# Fitting an antibody to a viral TFIIEα finger

This site poses a mixed chemical problem. Its strands present tyrosines and small nonpolar side chains next to charged arginines, and its loops carry a cluster of cysteines. A binder must cover the greasy patches, accommodate the charges and satisfy any backbone it buries.

The target is the transcription initiation factor IIE alpha finger from an unclassified Caudoviricetes virus: MAIKIIKPGKTPDTMKRFECACCGCVFEGEREDYRIIYDTATVFAVAMRCPTCGARCYRYETKTRR

The starting binder is an antibody Fv: VH: QVQLQESGPGLVKPSETLSLTCTVSGGDILLILIKLGWIRQPPGKGLEWIGSIFGPGDTEYNPSLKSRVTISVDTSKNQFSLKMNSMTAADTAVYYCARKGLSLGEGGYYTIRNDFDYWGQGTLVTVSS VL: QSALTQPPSVSGAPGQRVAISCTGSSANSGGGAPVHWYQQLPRTAPKLLIYGNNKRPSGVPDRFSGSQSGTSASLVITGLQPEDEADYFCQSAYGNFNELVFGTGTKVTVL

Predicted structure:
Amino acid sequence: MAIKIIKPGKTPDTMKRFECACCGCVFEGEREDYRIIYDTATVFAVAMRCPTCGARCYRYETKTRR
Amino acid sequence: QVQLQESGPGLVKPSETLSLTCTVSGGDILLILIKLGWIRQPPGKGLEWIGSIFGPGDTEYNPSLKSRVTISVDTSKNQFSLKMNSMTAADTAVYYCARKGLSLGEGGYYTIRNDFDYWGQGTLVTVSS
Amino acid sequence: QSALTQPPSVSGAPGQRVAISCTGSSANSGGGAPVHWYQQLPRTAPKLLIYGNNKRPSGVPDRFSGSQSGTSASLVITGLQPEDEADYFCQSAYGNFNELVFGTGTKVTVL
């Protein structure tokens, strides 16, 4: 049996924007670049090292709808 | 409201290990537990950062203390802990648990800052025979 | 590693302006790390006064202001009030990752 794609799916947008609290660098990381700290019912938190200064950068967002 | 409550012994003998606990209540506890730090202040002296936690297994220490300090979090008990080995009289201080600040970014995400925007009352630890 | 250097004390009469310097060496050089300021009233925990060089948290009076230039930062108190008598600490980070450092502290005396 061969798998046949009838309609291509959409790739999830996993790009995350970070702002370094140490040096002010603004950068983006893909899923393979950042580490997931929490993925709960209410909070999604990720971390990545700043490419400029190496400082730990944390970003979180709530899962609460508007 | 968020509460940070330090607890532990008021008196520690020289060479013994200090164990302190900061209990977190109120607010978004899981988010608070990834942005806490320990700071100490000897009586009549300045503030010294001991270390901060940024998630399980993700801890930063003051290099001058790193060899004898362990900071950990227990999410099941909402507790943030400090262990410090080989205590001496120079370690007599008020020990504070403190929370890092947040900045709101565009699109509803937050950045964790390196300032401490909320502090516990502190607990005095005296090292004396 | 050294703390950020602050004058040990400054003083002023009510209504006057005082300024507190915060100077670093290697931690602040070239990195541009933000400087934060804390007020510590007698027998209390420190309270965040200024973050990100010049931003005031809600509830901090606008007579407190901060600035940074190069490896130096300054906290300015205008319209000095008796309740401003306290210790003041700056805080920043070393540029080689997340090593946080406090200043040596400044006692403000209101005459």

Nothing here has been made or tested, and all structures and binding effects are computed. Numbering runs sequentially along each chain rather than following an antibody scheme. Binder residues and mutations are marked heavy or light, and unmarked residues belong to the target. The starting Fv is the first lead.

## The arginines and the rim

The first design combines heavy D58H and light Y94H. The aspartate forms salt bridges with R35 and R56, while the tyrosine only grazes C22. The predicted complex is about as tight as with the current lead, which stays. Heavy H58 trades the salt bridges for packing on I37, and light H94 remains peripheral. Nonpolar contact may compensate for the lost charge pairing.

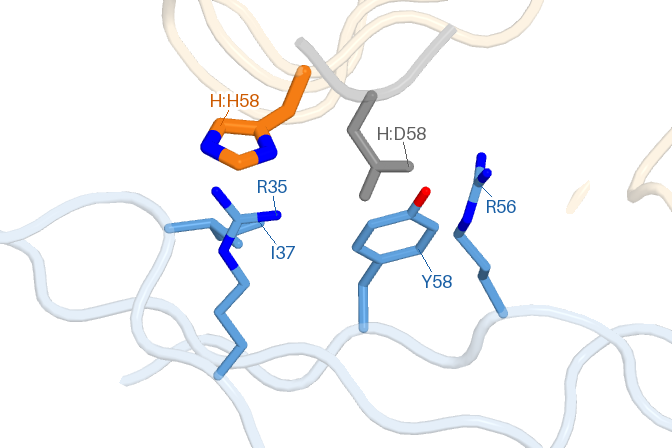
Heavy D58H near R35, I37, R56 and Y58, with the old side chain gray, the new one orange and target residues blue. The close-ups each come from a single predicted structure, whose polar contacts are dashed; some don't hold up in repeat predictions, and the text doesn't count them.

Next come heavy D28G, heavy E60Y and light F97P. Heavy D28 brushes V43, heavy E60 pairs with R56, and light F97 rests on C53 and G54. Together, the mutations shift predicted binding unfavorably and are dropped. The glycine makes no lasting contact, the tyrosine hydrogen-bonds to Y58, and the proline meets C22, C53 and A55. The binder also repositions, pulling heavy L30 and heavy I34 off Y38, so the cost is hard to assign.

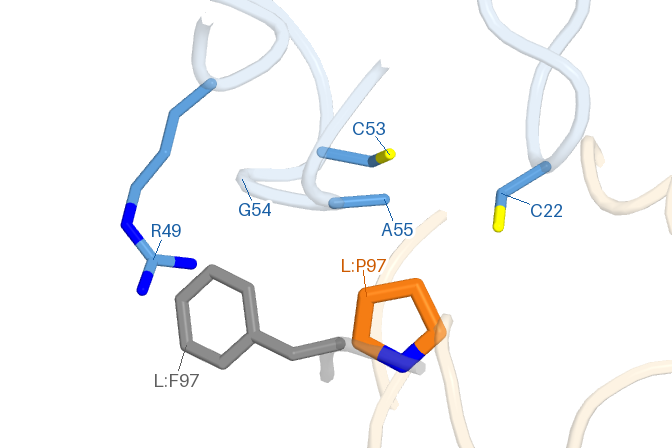
Light F97P beside C22, R49, C53, G54 and A55.

Heavy Y109Q replaces a tyrosine that hydrogen-bonds to E19 and lies against R59, while light A33V changes a residue barely reaching C22. Against the current lead, the prediction is a tie, so neither is kept. In a shifted pose, the glutamine retains R59 and bonds to the E19 backbone, while the valine loses contact. Heavy position 109 may not need a ring.

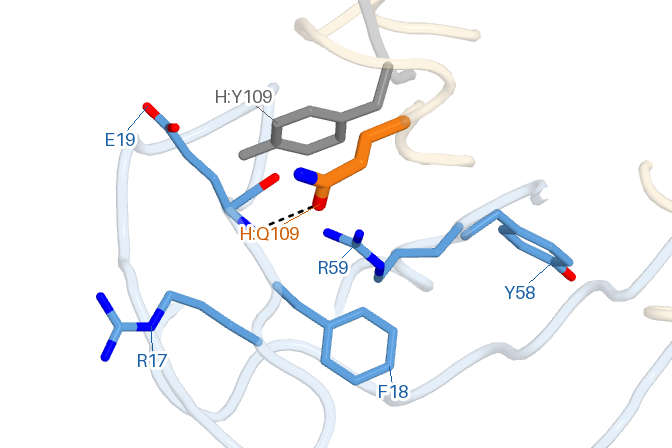
Heavy Y109Q among R17, F18, E19, Y58 and R59, with the old binder overlaid on the new pose.

Heavy Y109V changes the same tyrosine, alongside heavy N114F and light P34V. The asparagine skims A21, and the proline packs on A21 and C22. This binder should hold the target about as avidly as the current lead, which stands. Heavy V109 keeps R59 but loses E19, heavy F114 gains C22 and A55, and light V34 barely reaches C22. Gains and losses plausibly cancel.

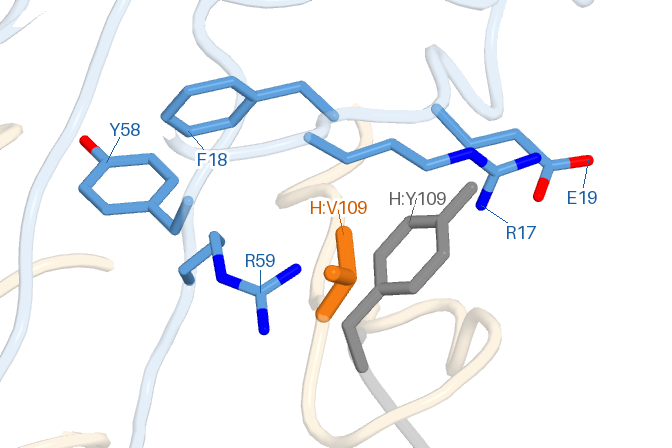
Heavy Y109V among R17, F18, E19, Y58 and R59, with the old binder overlaid on the new pose.

## The cysteine loop and the tyrosine face

Heavy L33Q changes a leucine with no stable contact, and light P34Y replaces the proline against A21 and C22. The modelled complex is much tighter, and this design becomes the current lead. Light Y34 covers A21, C22 and G24 and forms a backbone hydrogen bond with C22. Unlike proline, tyrosine has a backbone NH to offer, and its ring adds surface. Heavy Q33 also reaches Y60, and heavy I32 settles on Y38 and V43, so either mutation could contribute.

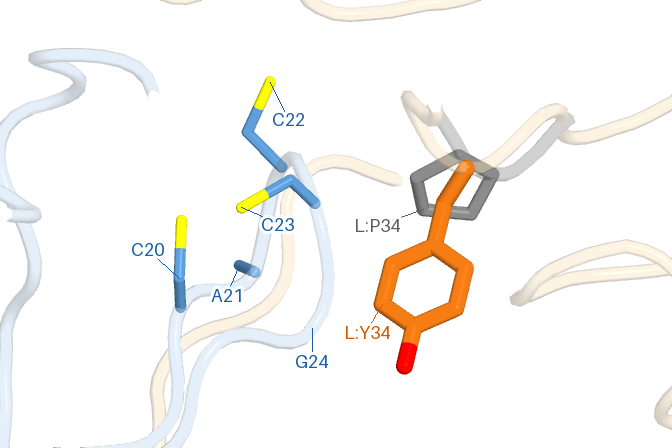
Light P34Y beside the target segment from C20 to G24.

Heavy Y109Q returns with heavy Y110M. Heavy Y109 touches E19 and R59, while heavy Y110 packs on Y60 and pairs with its backbone. Predicted binding shifts sharply for the worse, and both are discarded. The glutamine keeps only R59, while the methionine preserves the Y60 contacts. Because heavy Y109Q seemed tolerated earlier, suspicion falls on losing the ring at heavy 110, though the contacts alone do not explain the drop.

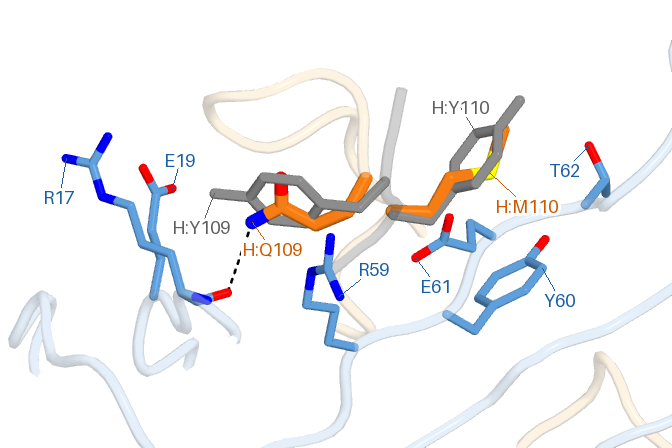
Heavy Y109Q and Y110M near R17, E19, R59, Y60, E61 and T62.

The next design carries heavy K35R and heavy D58T. The lysine packs on Y58, and the aspartate now engages Y58 as well as R35 and R56. The computed comparison comes out about even, leaving the current lead in place. The new arginine loses contact, and the threonine packs on I37 and Y58 without salt bridges. Again, packing at heavy 58 seems able to stand in for charge.

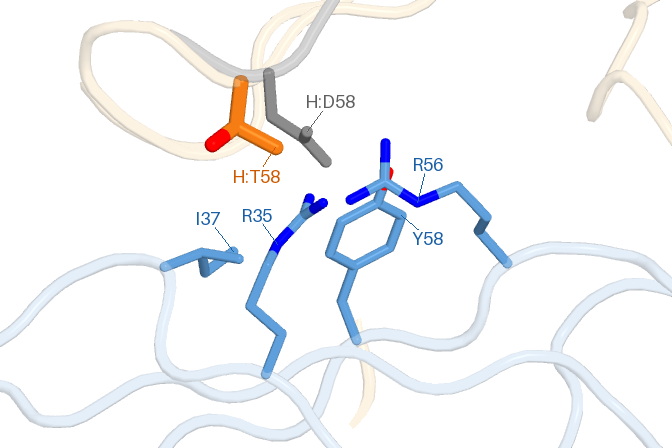
Heavy D58T among R35, I37, R56 and Y58.

Heavy L102Q, heavy Y109G and light Y34S replace the leucine on Y60, the tyrosine on E19 and R59, and the tyrosine over the cysteine loop. This binder should hold less avidly than the current lead and is set aside. The glutamine adds a hydrogen bond to Y60, but the glycine barely touches the target. The serine keeps the C22 backbone bond without the packing. Removing the rings probably sacrifices too much surface.

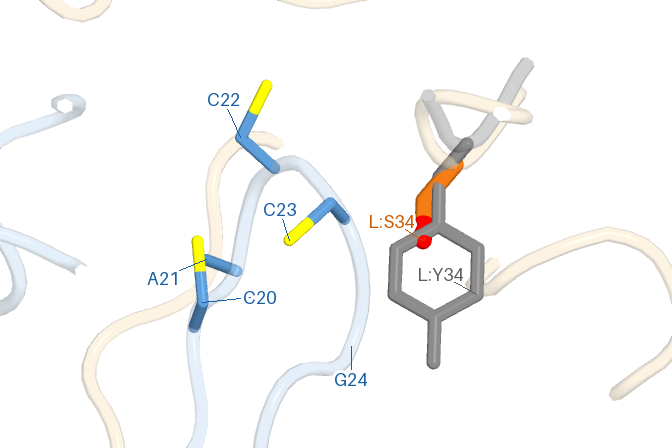
Light Y34S beside the target segment from C20 to G24.

## The strands and their flanking loops

Heavy I29T, D58E and T111H come together. The isoleucine has no steady partner, the aspartate engages R35, R56 and Y58, and the threonine packs on E19. The complex is predicted to be tighter, making this the current lead. Heavy E58 gives up R56 but keeps R35 and Y58 and adds I37, so its extra length seems to allow both charge pairing and packing. Heavy H111 adds a hydrogen bond to E19, while heavy T29 stays out of contact. Their separate contributions are unknown.

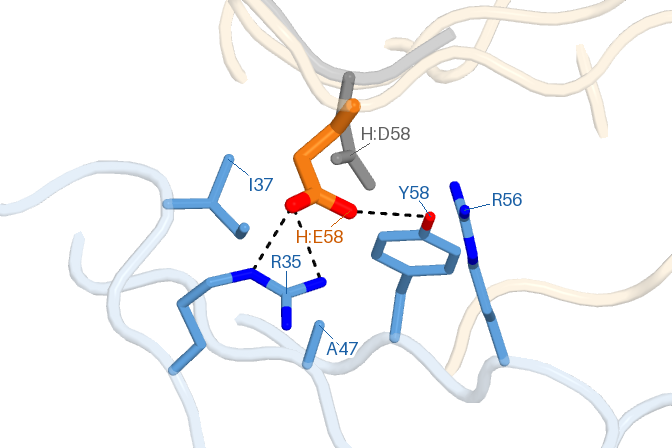
Heavy D58E among R35, I37, A47, R56 and Y58.

Heavy E60R reverses a charge that now only skirts R56 and Y58, and light Y34H changes the ring over A21, C22 and G24. The pair shifts modelled binding very unfavorably and is dropped. Heavy R60 sits near R49 and R56, where repulsion is likely. Light H34 retains the backbone bond and packs on C22 and C23, but leaves A21 and G24. Both changes may hurt.

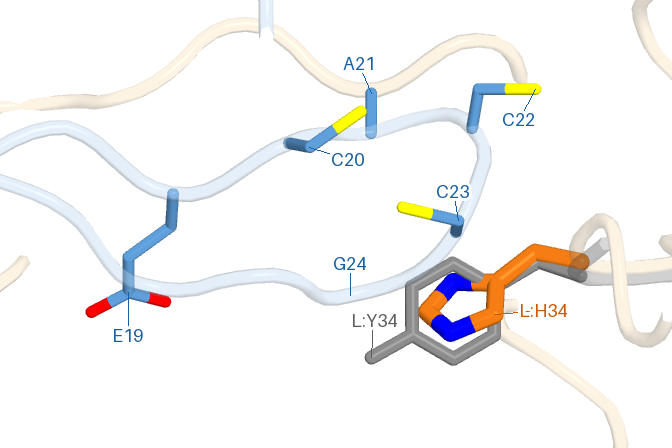
Light Y34H beside the target segment from E19 to G24.

Heavy I32L alters the residue on Y38, T40 and V43, while light A33F enlarges one that grazes C22. Relative to the current lead, the prediction is worse, so neither stays. The leucine keeps its partners and adds a backbone hydrogen bond to Y38. The phenylalanine reaches C23, but light Y34 stops packing on C22. The new ring may disturb its neighbor, or leucine may fit less well than its contacts suggest.

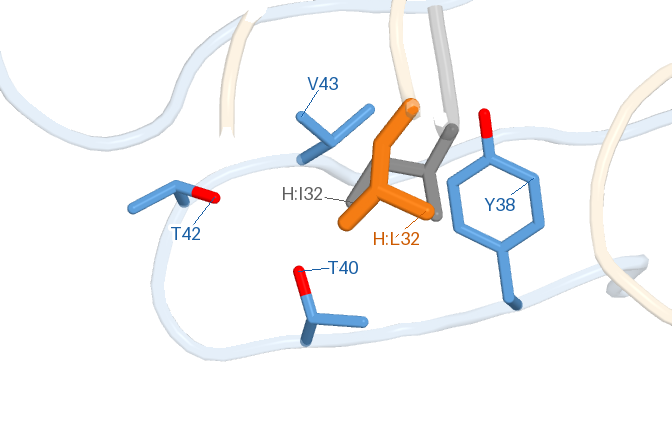
Heavy I32L against Y38, T40, T42 and V43.

Heavy I32V changes that isoleucine again, with heavy L30M replacing a leucine that brushes T42 and V43. This binder should hold far less avidly, and the current lead remains. The methionine barely meets T42, while the valine keeps Y38 but loses T40 and V43. Valine is probably too short to span the patch.

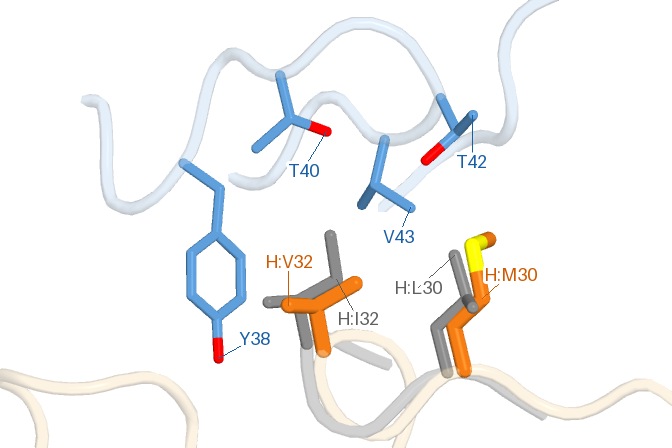
Heavy I32V and L30M near Y38, T40, T42 and V43.

Heavy Y109E replaces the tyrosine now lying on R17 and R59, and light F97V replaces the ring on C22 and C53. The computed complex is tighter, and this design becomes the current lead. The glutamate packs on R59 without a salt bridge, and the valine makes no steady contact. Elsewhere, heavy E58 regains R56, and heavy H111 adds F18 and R59. These neighbors, or an acid near basic residues, may explain the gain.

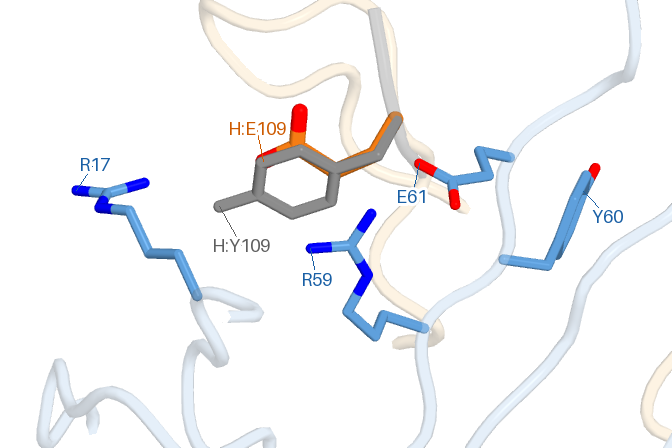
Heavy Y109E near R17, R59, Y60 and E61.

Heavy F54Y adds a hydroxyl to the ring packed among I37, Y38, A45 and Y58, while heavy N114Y enlarges the residue on A21. Predicted binding shifts strongly for the worse, so both are dropped. Heavy Y114 gains C22 and a bond to the R56 backbone. Heavy Y54 forms a backbone hydrogen bond to Y60, but of its old partners keeps only Y58. The hydroxyl may be unwelcome in this nonpolar pocket, although the other new tyrosine could also shift the fit.

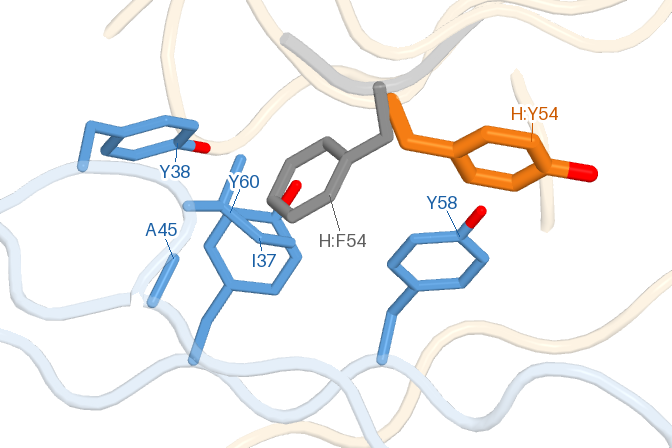
Heavy F54Y among I37, Y38, A45, Y58 and Y60.

Heavy T59L changes a residue with a backbone hydrogen bond to R56, and heavy H111T removes the ring on F18, E19 and R59. The computed result is far worse than the current lead, and neither is kept. The leucine loses contact, and the threonine only brushes E19 and Y58. Heavy I32 also leaves its patch, suggesting that the disturbance spreads across the interface.

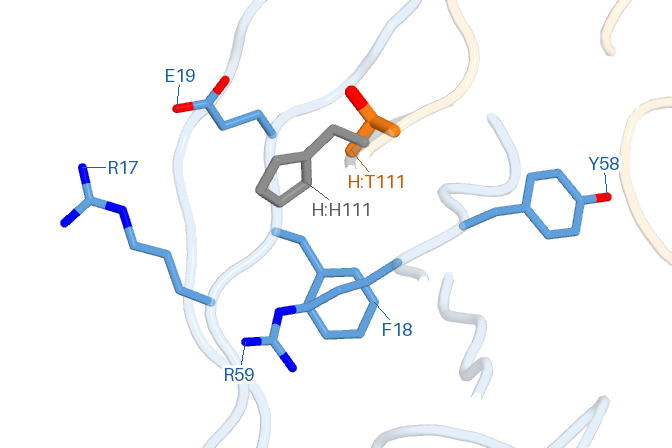
Heavy H111T near R17, F18, E19, Y58 and R59.

## The whole interface

The best design carries heavy I29T, L33Q, D58E, Y109E and T111H with light P34Y and F97V. It is predicted to bind far better than the starting Fv, with a confidently modelled interface.

Its sequence is: VH: QVQLQESGPGLVKPSETLSLTCTVSGGDTLLIQIKLGWIRQPPGKGLEWIGSIFGPGETEYNPSLKSRVTISVDTSKNQFSLKMNSMTAADTAVYYCARKGLSLGEGGEYHIRNDFDYWGQGTLVTVSS VL: QSALTQPPSVSGAPGQRVAISCTGSSANSGGGAYVHWYQQLPRTAPKLLIYGNNKRPSGVPDRFSGSQSGTSASLVITGLQPEDEADYFCQSAYGNVNELVFGTGTKVTVL

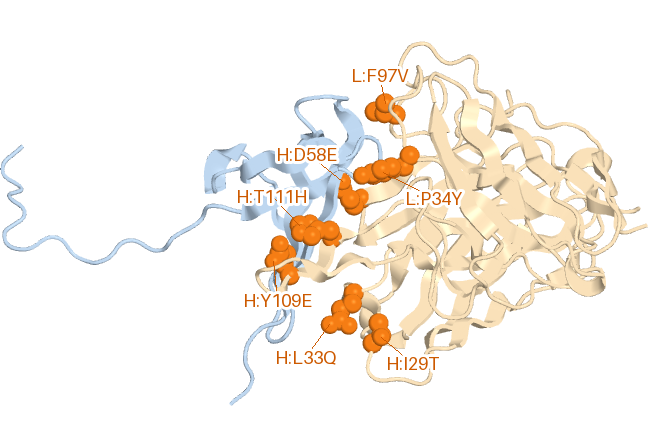
The final complex, with the target pale blue, the binder pale orange and side chains that differ from the start as orange spheres.

Because the mutations come in groups, individual preferences remain inferences. The predictions favor backbone pairing of heavy Y110 with Y60 and heavy I112 with Y58, supported by aromatic or nonpolar side chains. They favor tyrosine at light 34 over the cysteine loop, isoleucine at heavy 32 across Y38, T40 and V43, and phenylalanine at heavy 54 in the pocket by I37.

On the polar side, they favor glutamate at heavy 58 between R35 and R56, threonine at heavy 59 beside R56, and histidine at heavy 111 over E19. Heavy 109 appears more tolerant, with glutamate in the best design. The predictions argue against placing positive charge beside R49 and R56, shrinking the main packing residues, or trading a snug nonpolar fit for extra hydrogen bonds.